User: The target is a bacterial protein containing a response regulatory domain: MAKKILLVDDDIDTCSNIRKVLTAKGYEVIEAHSGAEALKKVLAARPNVIILDVMMEKDTTGFEVAYQIRSERPGSKYKEVRNVPIIMLTAINQVTNSRFSLDDKENFLPGVNDFLTKPVNFDSLLEKVAKYT

The starting design is a 73-residue minibinder: SRRRMRERLGGGNPEVLNMVLIAYYFYYRDRMTDDERDRLLALLEDPGKVEEAFELFYRIVRRIDPAFVRLFN

Here is the predicted structure of the unmutated complex.
């Protein structure tokens, strides 16, 4: 079965461009255009990977969504999707994984697995999505 | 030290610092008081106040996770 990507961005043109590239490679793409929509759809779709915009309704919305999904609180409804890989989209062009590593491990920012910068380079997008699927 | 933490988290770029502080805000928020959460979030939602956000964040984390602060000594 096709791998499912939950694509979260309130910019419809960005979503359309990314969807076209991913569907051409055989991925099933589910879109959400807000943090609230993303939280509903992650439960319904059970995606293999989440592509998550940092800045949506608020500058804090992207990391708030990641925090909710990753919650280890006993009452969390996201328990079964807690470990779904999250790739953040950011307009900040100087972000690298090494900038956020505190001990030489490749994975270091709490709650997220990787980053892509906007405007999205489609070769980088495909490489990172394949890494986590 | 505080200076080293600021440099390491932000790399000299206030936009990077603000984004990183937002990520750690959510990482630590369950260990903050209600007042600390409200104050820090308000600062983080105003990118022009990233320096104030960092100073408050440092005081909070020094209390709740001193081992994290020591990584920058």
């Amino acid at each position: 079965m096709a791998k499912k990507i939950l694509l979260v961005d309130d910019d419809i043109d960005t979503c359309s461009n990314i969807r076209k590239v991913l569907t051409a490679k055989g991925y099933e793409v589910i879109e959400a255009h807000s943090g609230a929509e993303a939280l509903k759809k992650v439960l319904a779709a059970r995606p293999n990977v989440i592509i998550l915009d940092v800045m949506m309704e608020k500058d804090t919305t992207g990391f708030e969504v990641a925090y909710q999904i990753r919650s280890e609180r006993p009452g969390s409804k996201y328990k079964e999707v807690r470990n779904v890989p999250i790739i953040m989209l950011t307009a900040i062009n100087q972000v690298t994984n090494s900038r956020f590593s505190l001990d030489d491990k490749e994975n270091f920012l709490p709650g997220v697995n990787d980053f892509l910068t906007k405007p999205v380079n489609f070769d980088s997008l495909l490489e990172k999505v394949a890494k986590y699927t | 030290s505080r200076r080293r933490m600021r440099e390491r988290l932000g790399g000299g770029n206030p936009e990077v610092l603000n984004m990183v502080l937002i990520a750690y805000y959510f990482y630590y928020r369950d260990r903050m008081t209600d007042d600390e959460r409200d104050r820090l979030l308000a600062l983080l939602e105003d990118p022009g106040k990233v320096e104030e956000a960092f100073e408050l964040f440092y005081r909070i984390v020094r209390r709740i996770d001193p081992a994290f602060v020591r990584l920058f000594n």

Where do they meet?

Reply: Mostly along the binder's second helix. Its M19, I22, A23 and F26 surround target F63, in a largely hydrophobic patch that includes Y67, I92 and L109. The target's charged K58, D59 and R73 lie at the edges. Every structure and binding outcome here is a computed prediction, not a measurement.

User: With the starting design as the reference, what does the binder mutation F26→N do?

Reply: The predicted effect is strongly negative. F26 lies against target T60, F63, E64 and Y67, and the mutant cannot be placed reliably. A small polar amide probably cannot replace the ring's broad packing surface.

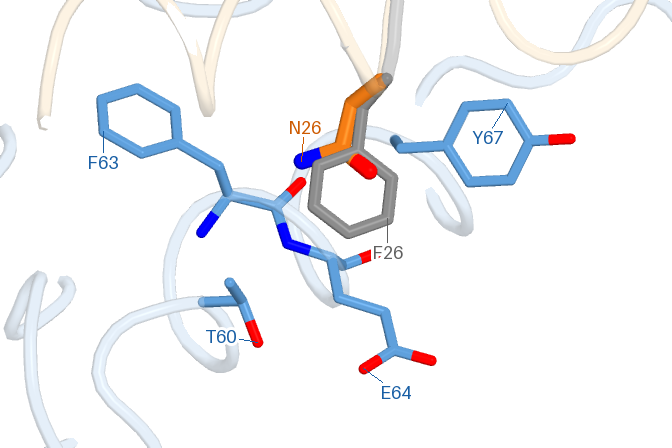
F26→N laid onto the reference pose, with the old side chain gray, the new one orange, and target T60, F63, E64 and Y67 blue. Here and below, any dashes link polar atoms that lie close in one sampled model; only those that persist from model to model count as bonds in the text.

User: What about N18→R with I22→K, both in helix 2?

Reply: This mutant scores below the reference. N18 has no stable contact, while I22 rests on target D59, T60 and F63. Both new side chains form salt bridges with D59, but the binder loses contacts with target L109 and K58. Lysine may sit poorly beside the nonpolar F63, though the pair does not isolate either mutation.

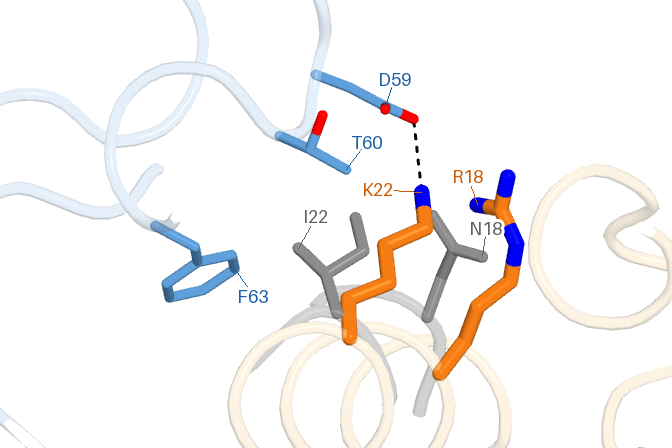
N18→R and I22→K with target D59, T60 and F63.

User: And R29→E, further along that helix?

Reply: It is predicted to diminish binding sharply. R29 leans on target Y67, close to the like charge of target R73. Glutamate might seem a better partner for R73, yet no dependable pose emerges. Lost packing on Y67 may matter more than charge.

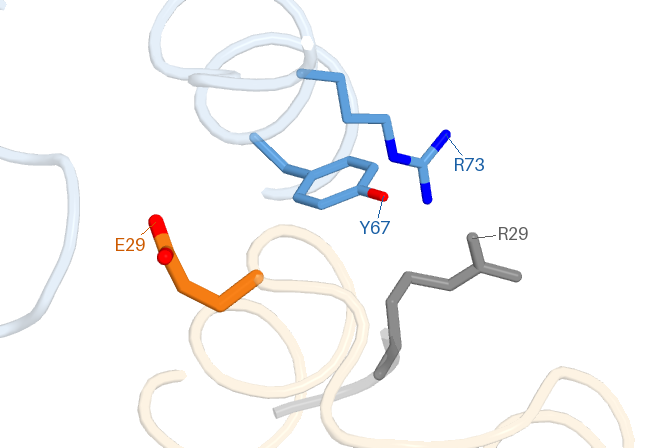
R29→E laid onto the reference pose, with target Y67 and R73.

User: What does G10→Y do in helix 1?

Reply: The predicted effect is neutral, so the reference stays. Glycine only grazes target R99, and tyrosine finds no lasting partner. Binder Y24 loses contact with target L109, at no apparent cost.

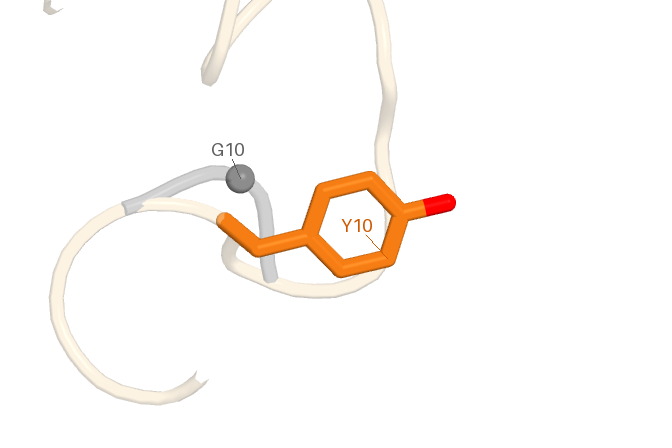
G10→Y, with no target residue near enough to draw.

User: How does A23→L fare?

Reply: It scores below the reference. A23, in helix 2, nestles against target F63 and L109, and with leucine the pose becomes uncertain. The space probably suits a small side chain.

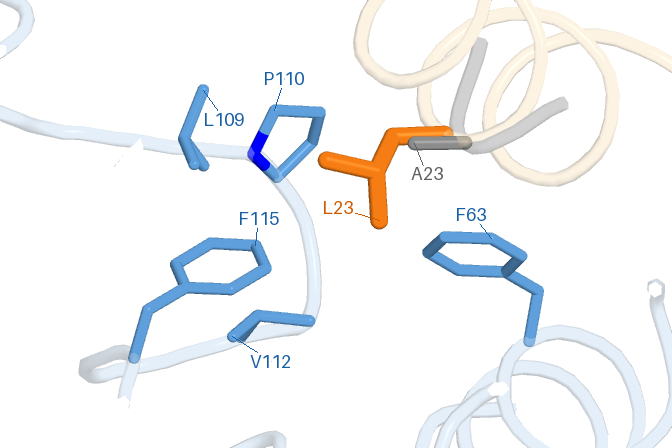
A23→L with target F63, L109, P110, V112 and F115.

User: What about F26→L?

Reply: The predicted effect is very negative. The ring's fit against target T60, F63, E64 and Y67 gives way to an unreliable pose. Leucine is hydrophobic too, which suggests that size or aromatic shape also matters here.

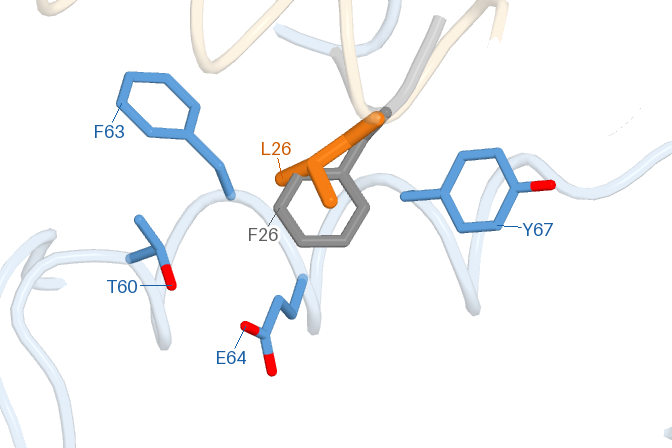
F26→L with target T60, F63, E64 and Y67.

User: And E15→R in helix 2 with L71→Q in helix 5?

Reply: Together they are predicted to boost binding, and this mutant becomes the reference. Position 15 now touches target I92 more lightly, while Q71 brushes target L102, as leucine does, and also D103. Binder L41 gains contact with target T60, and binder M19 loses target F63. These changes don't clearly explain the gain or show which mutation supplies it.

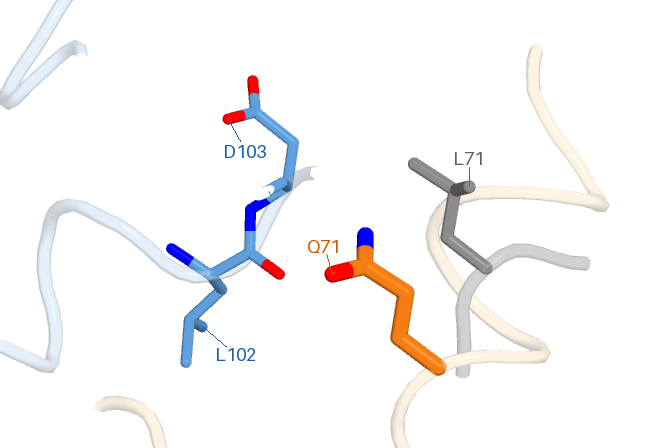
L71→Q with target L102 and D103.

User: From there, what do R15→E and I22→F do?

Reply: The mutant scores far below the reference and has no trustworthy pose. R15 skims target I92, and I22 fits against target D59, T60 and F63. A ring at 22 may crowd that spot, but restoring glutamate at 15 could also contribute.

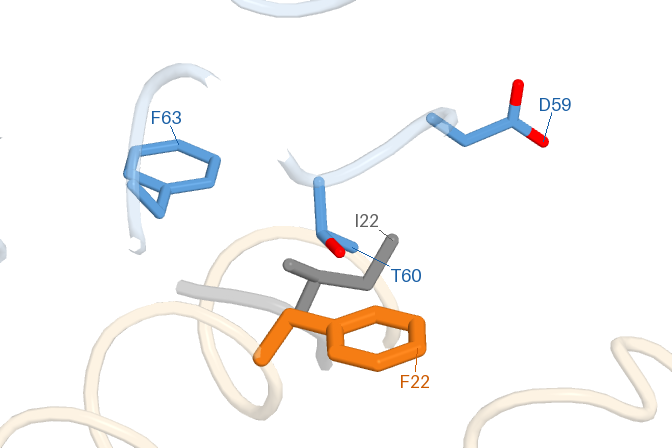
I22→F with target D59, T60 and F63.

User: What about E45→Y in helix 3?

Reply: It is predicted to diminish binding greatly. A salt bridge to target K58 is exchanged for packing and a hydrogen bond with target T60. The binder shifts, gaining contacts at target F63 and P110 but losing others at V54, D59 and F100. The lost charge pair and the displacement may both be costly.

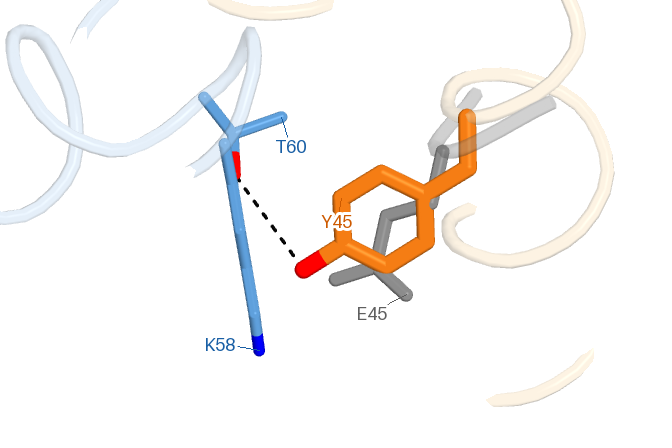
E45→Y with target K58 and T60.

User: And R15→G?

Reply: The predicted effect is negative. Either residue makes only glancing contact with target I92, and packing elsewhere shows both gains and losses, so the contacts offer no clear cause. Flexible glycine may destabilize helix 2.

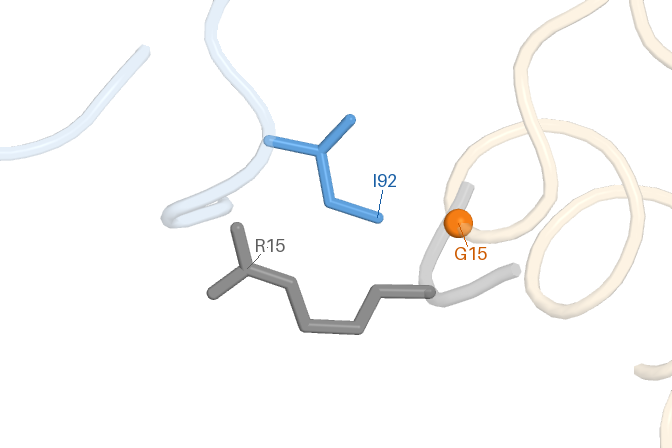
R15→G with target I92.

User: How does F26→L fare in this reference?

Reply: It scores far below, as in the starting design. Here F26 covers target F63, E64 and Y67, and leucine again leaves the placement unresolved. The mutations at 15 and 71 evidently don't make the ring dispensable.

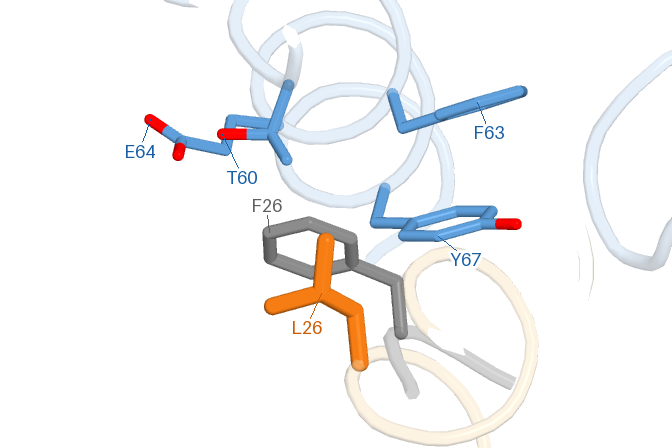
F26→L with target T60, F63, E64 and Y67.

User: What about V20→M, in helix 2, with E45→Y?

Reply: The pair has a large negative predicted effect. Position 20 moves from target F100 to L109. Y45 gives up the salt bridge to target K58 without finding a steady partner, and binder L41 leaves target T60. Since E45→Y does badly alone, it may account for much of this, leaving methionine's effect unclear.

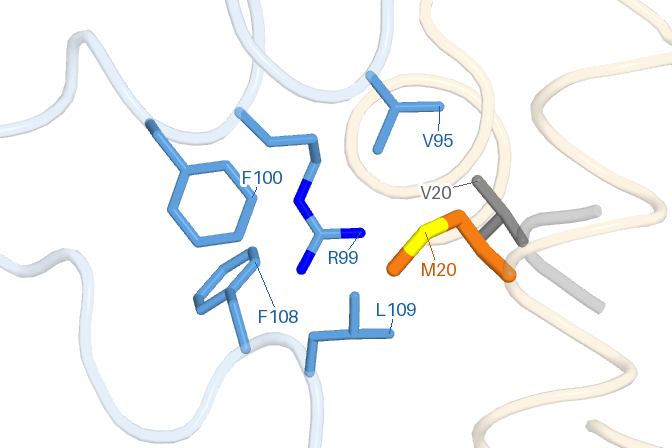
V20→M with target V95, R99, F100, F108 and L109.

User: And Q71→R?

Reply: This mutant scores above the reference and replaces it. Glutamine only brushes target L102 and D103, whereas arginine packs against both and donates a hydrogen bond to the backbone of target S101. Its longer reach probably helps it engage this loop.

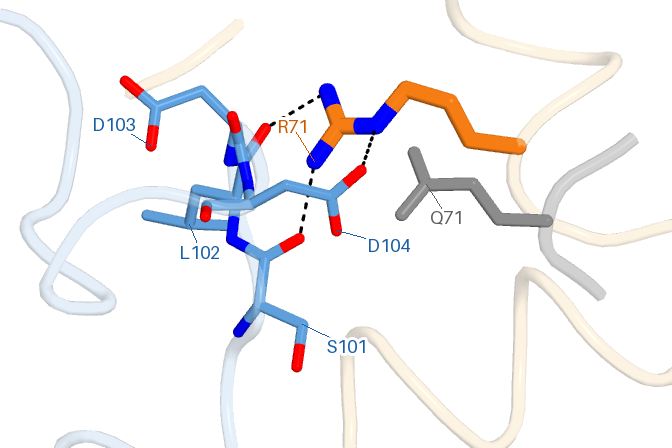
Q71→R with target S101, L102, D103 and D104.

User: What does I22→M do?

Reply: It is predicted to diminish binding. Methionine meets the same target residues, D59, T60 and F63, but binder M19 trades target V54 for T90. The binder also loses R29's hydrogen bond to target Y67 and E45's salt bridge to target K58. Compact, branched isoleucine may seat the helix better.

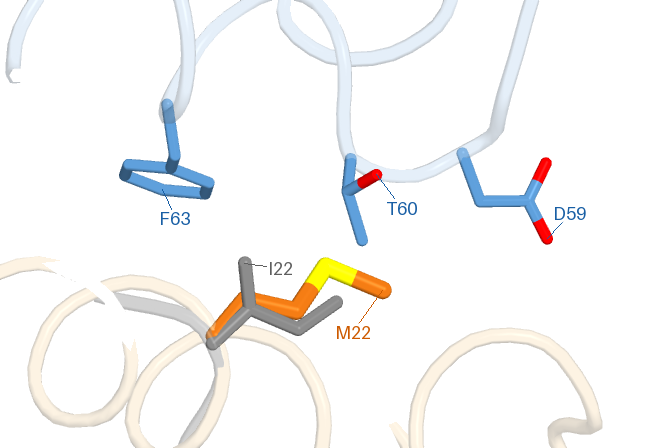
I22→M with target D59, T60 and F63.

User: What about F26→M?

Reply: The predicted effect is strongly negative. Methionine still reaches target F63, E64 and Y67 but not T60, and binder R29 loses its hold on Y67. A flexible chain seems a poor substitute for a flat ring, even with similar neighbors.

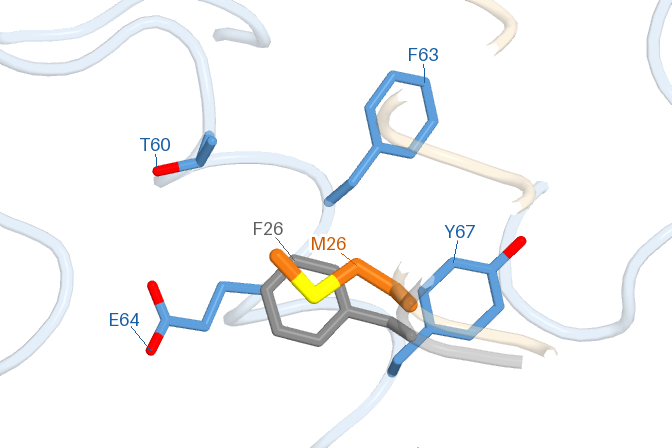
F26→M with target T60, F63, E64 and Y67.

User: And N18→R by itself?

Reply: It is predicted to boost binding and is carried forward. Asparagine hardly reaches target D59, while arginine lies against it and forms a salt bridge. That probably outweighs the loss of binder I22's contact with D59 and R29's hydrogen bond to target Y67. It also suggests that I22→K is the liability in the earlier pair, although the reference differs.

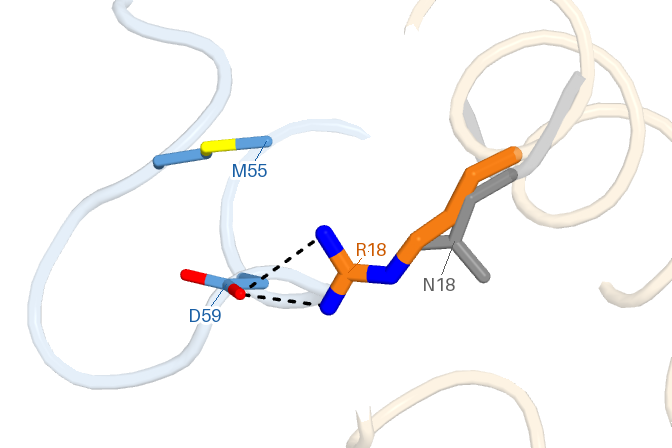
N18→R with target M55 and D59.

User: Which design is best overall?

Reply: The one carrying E15→R, N18→R and L71→R, which scores far above the starting design: SRRRMRERLGGGNPRVLRMVLIAYYFYYRDRMTDDERDRLLALLEDPGKVEEAFELFYRIVRRIDPAFVRRFN

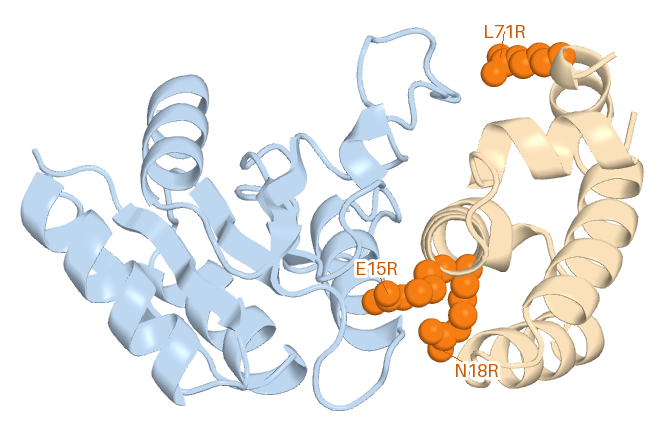
The whole final complex, with the target pale blue, the binder pale orange, and the side chains from E15→R, N18→R and L71→R as orange spheres.

User: So what does this target want from a binder?

Reply: The predictions favor a helix whose hydrophobic face covers target F63 and its neighbors. On that face, they prefer phenylalanine at 26 over asparagine, leucine or methionine, along with small alanine at 23 and branched isoleucine at 22. Binder M19 also packs widely, though no mutant tests it.

Around this core, they favor arginine at binder position 18, pairing with target D59, and at 71, beside the target's F100 to D103 loop. R71's exact partner varies, and in the best design it is F100. Arginine also beats glycine at binder position 15, for less certain reasons, and glutamate at 29, next to target Y67.

They argue against replacing the ring at 26 with those smaller or more flexible side chains, enlarging 23, or reversing the charge at 29. Lysine and phenylalanine at 22 look unpromising, though each appears only in a pair. At 45, glutamate is favored over tyrosine, even though its salt bridge to target K58 is absent from the best design's modelled interface.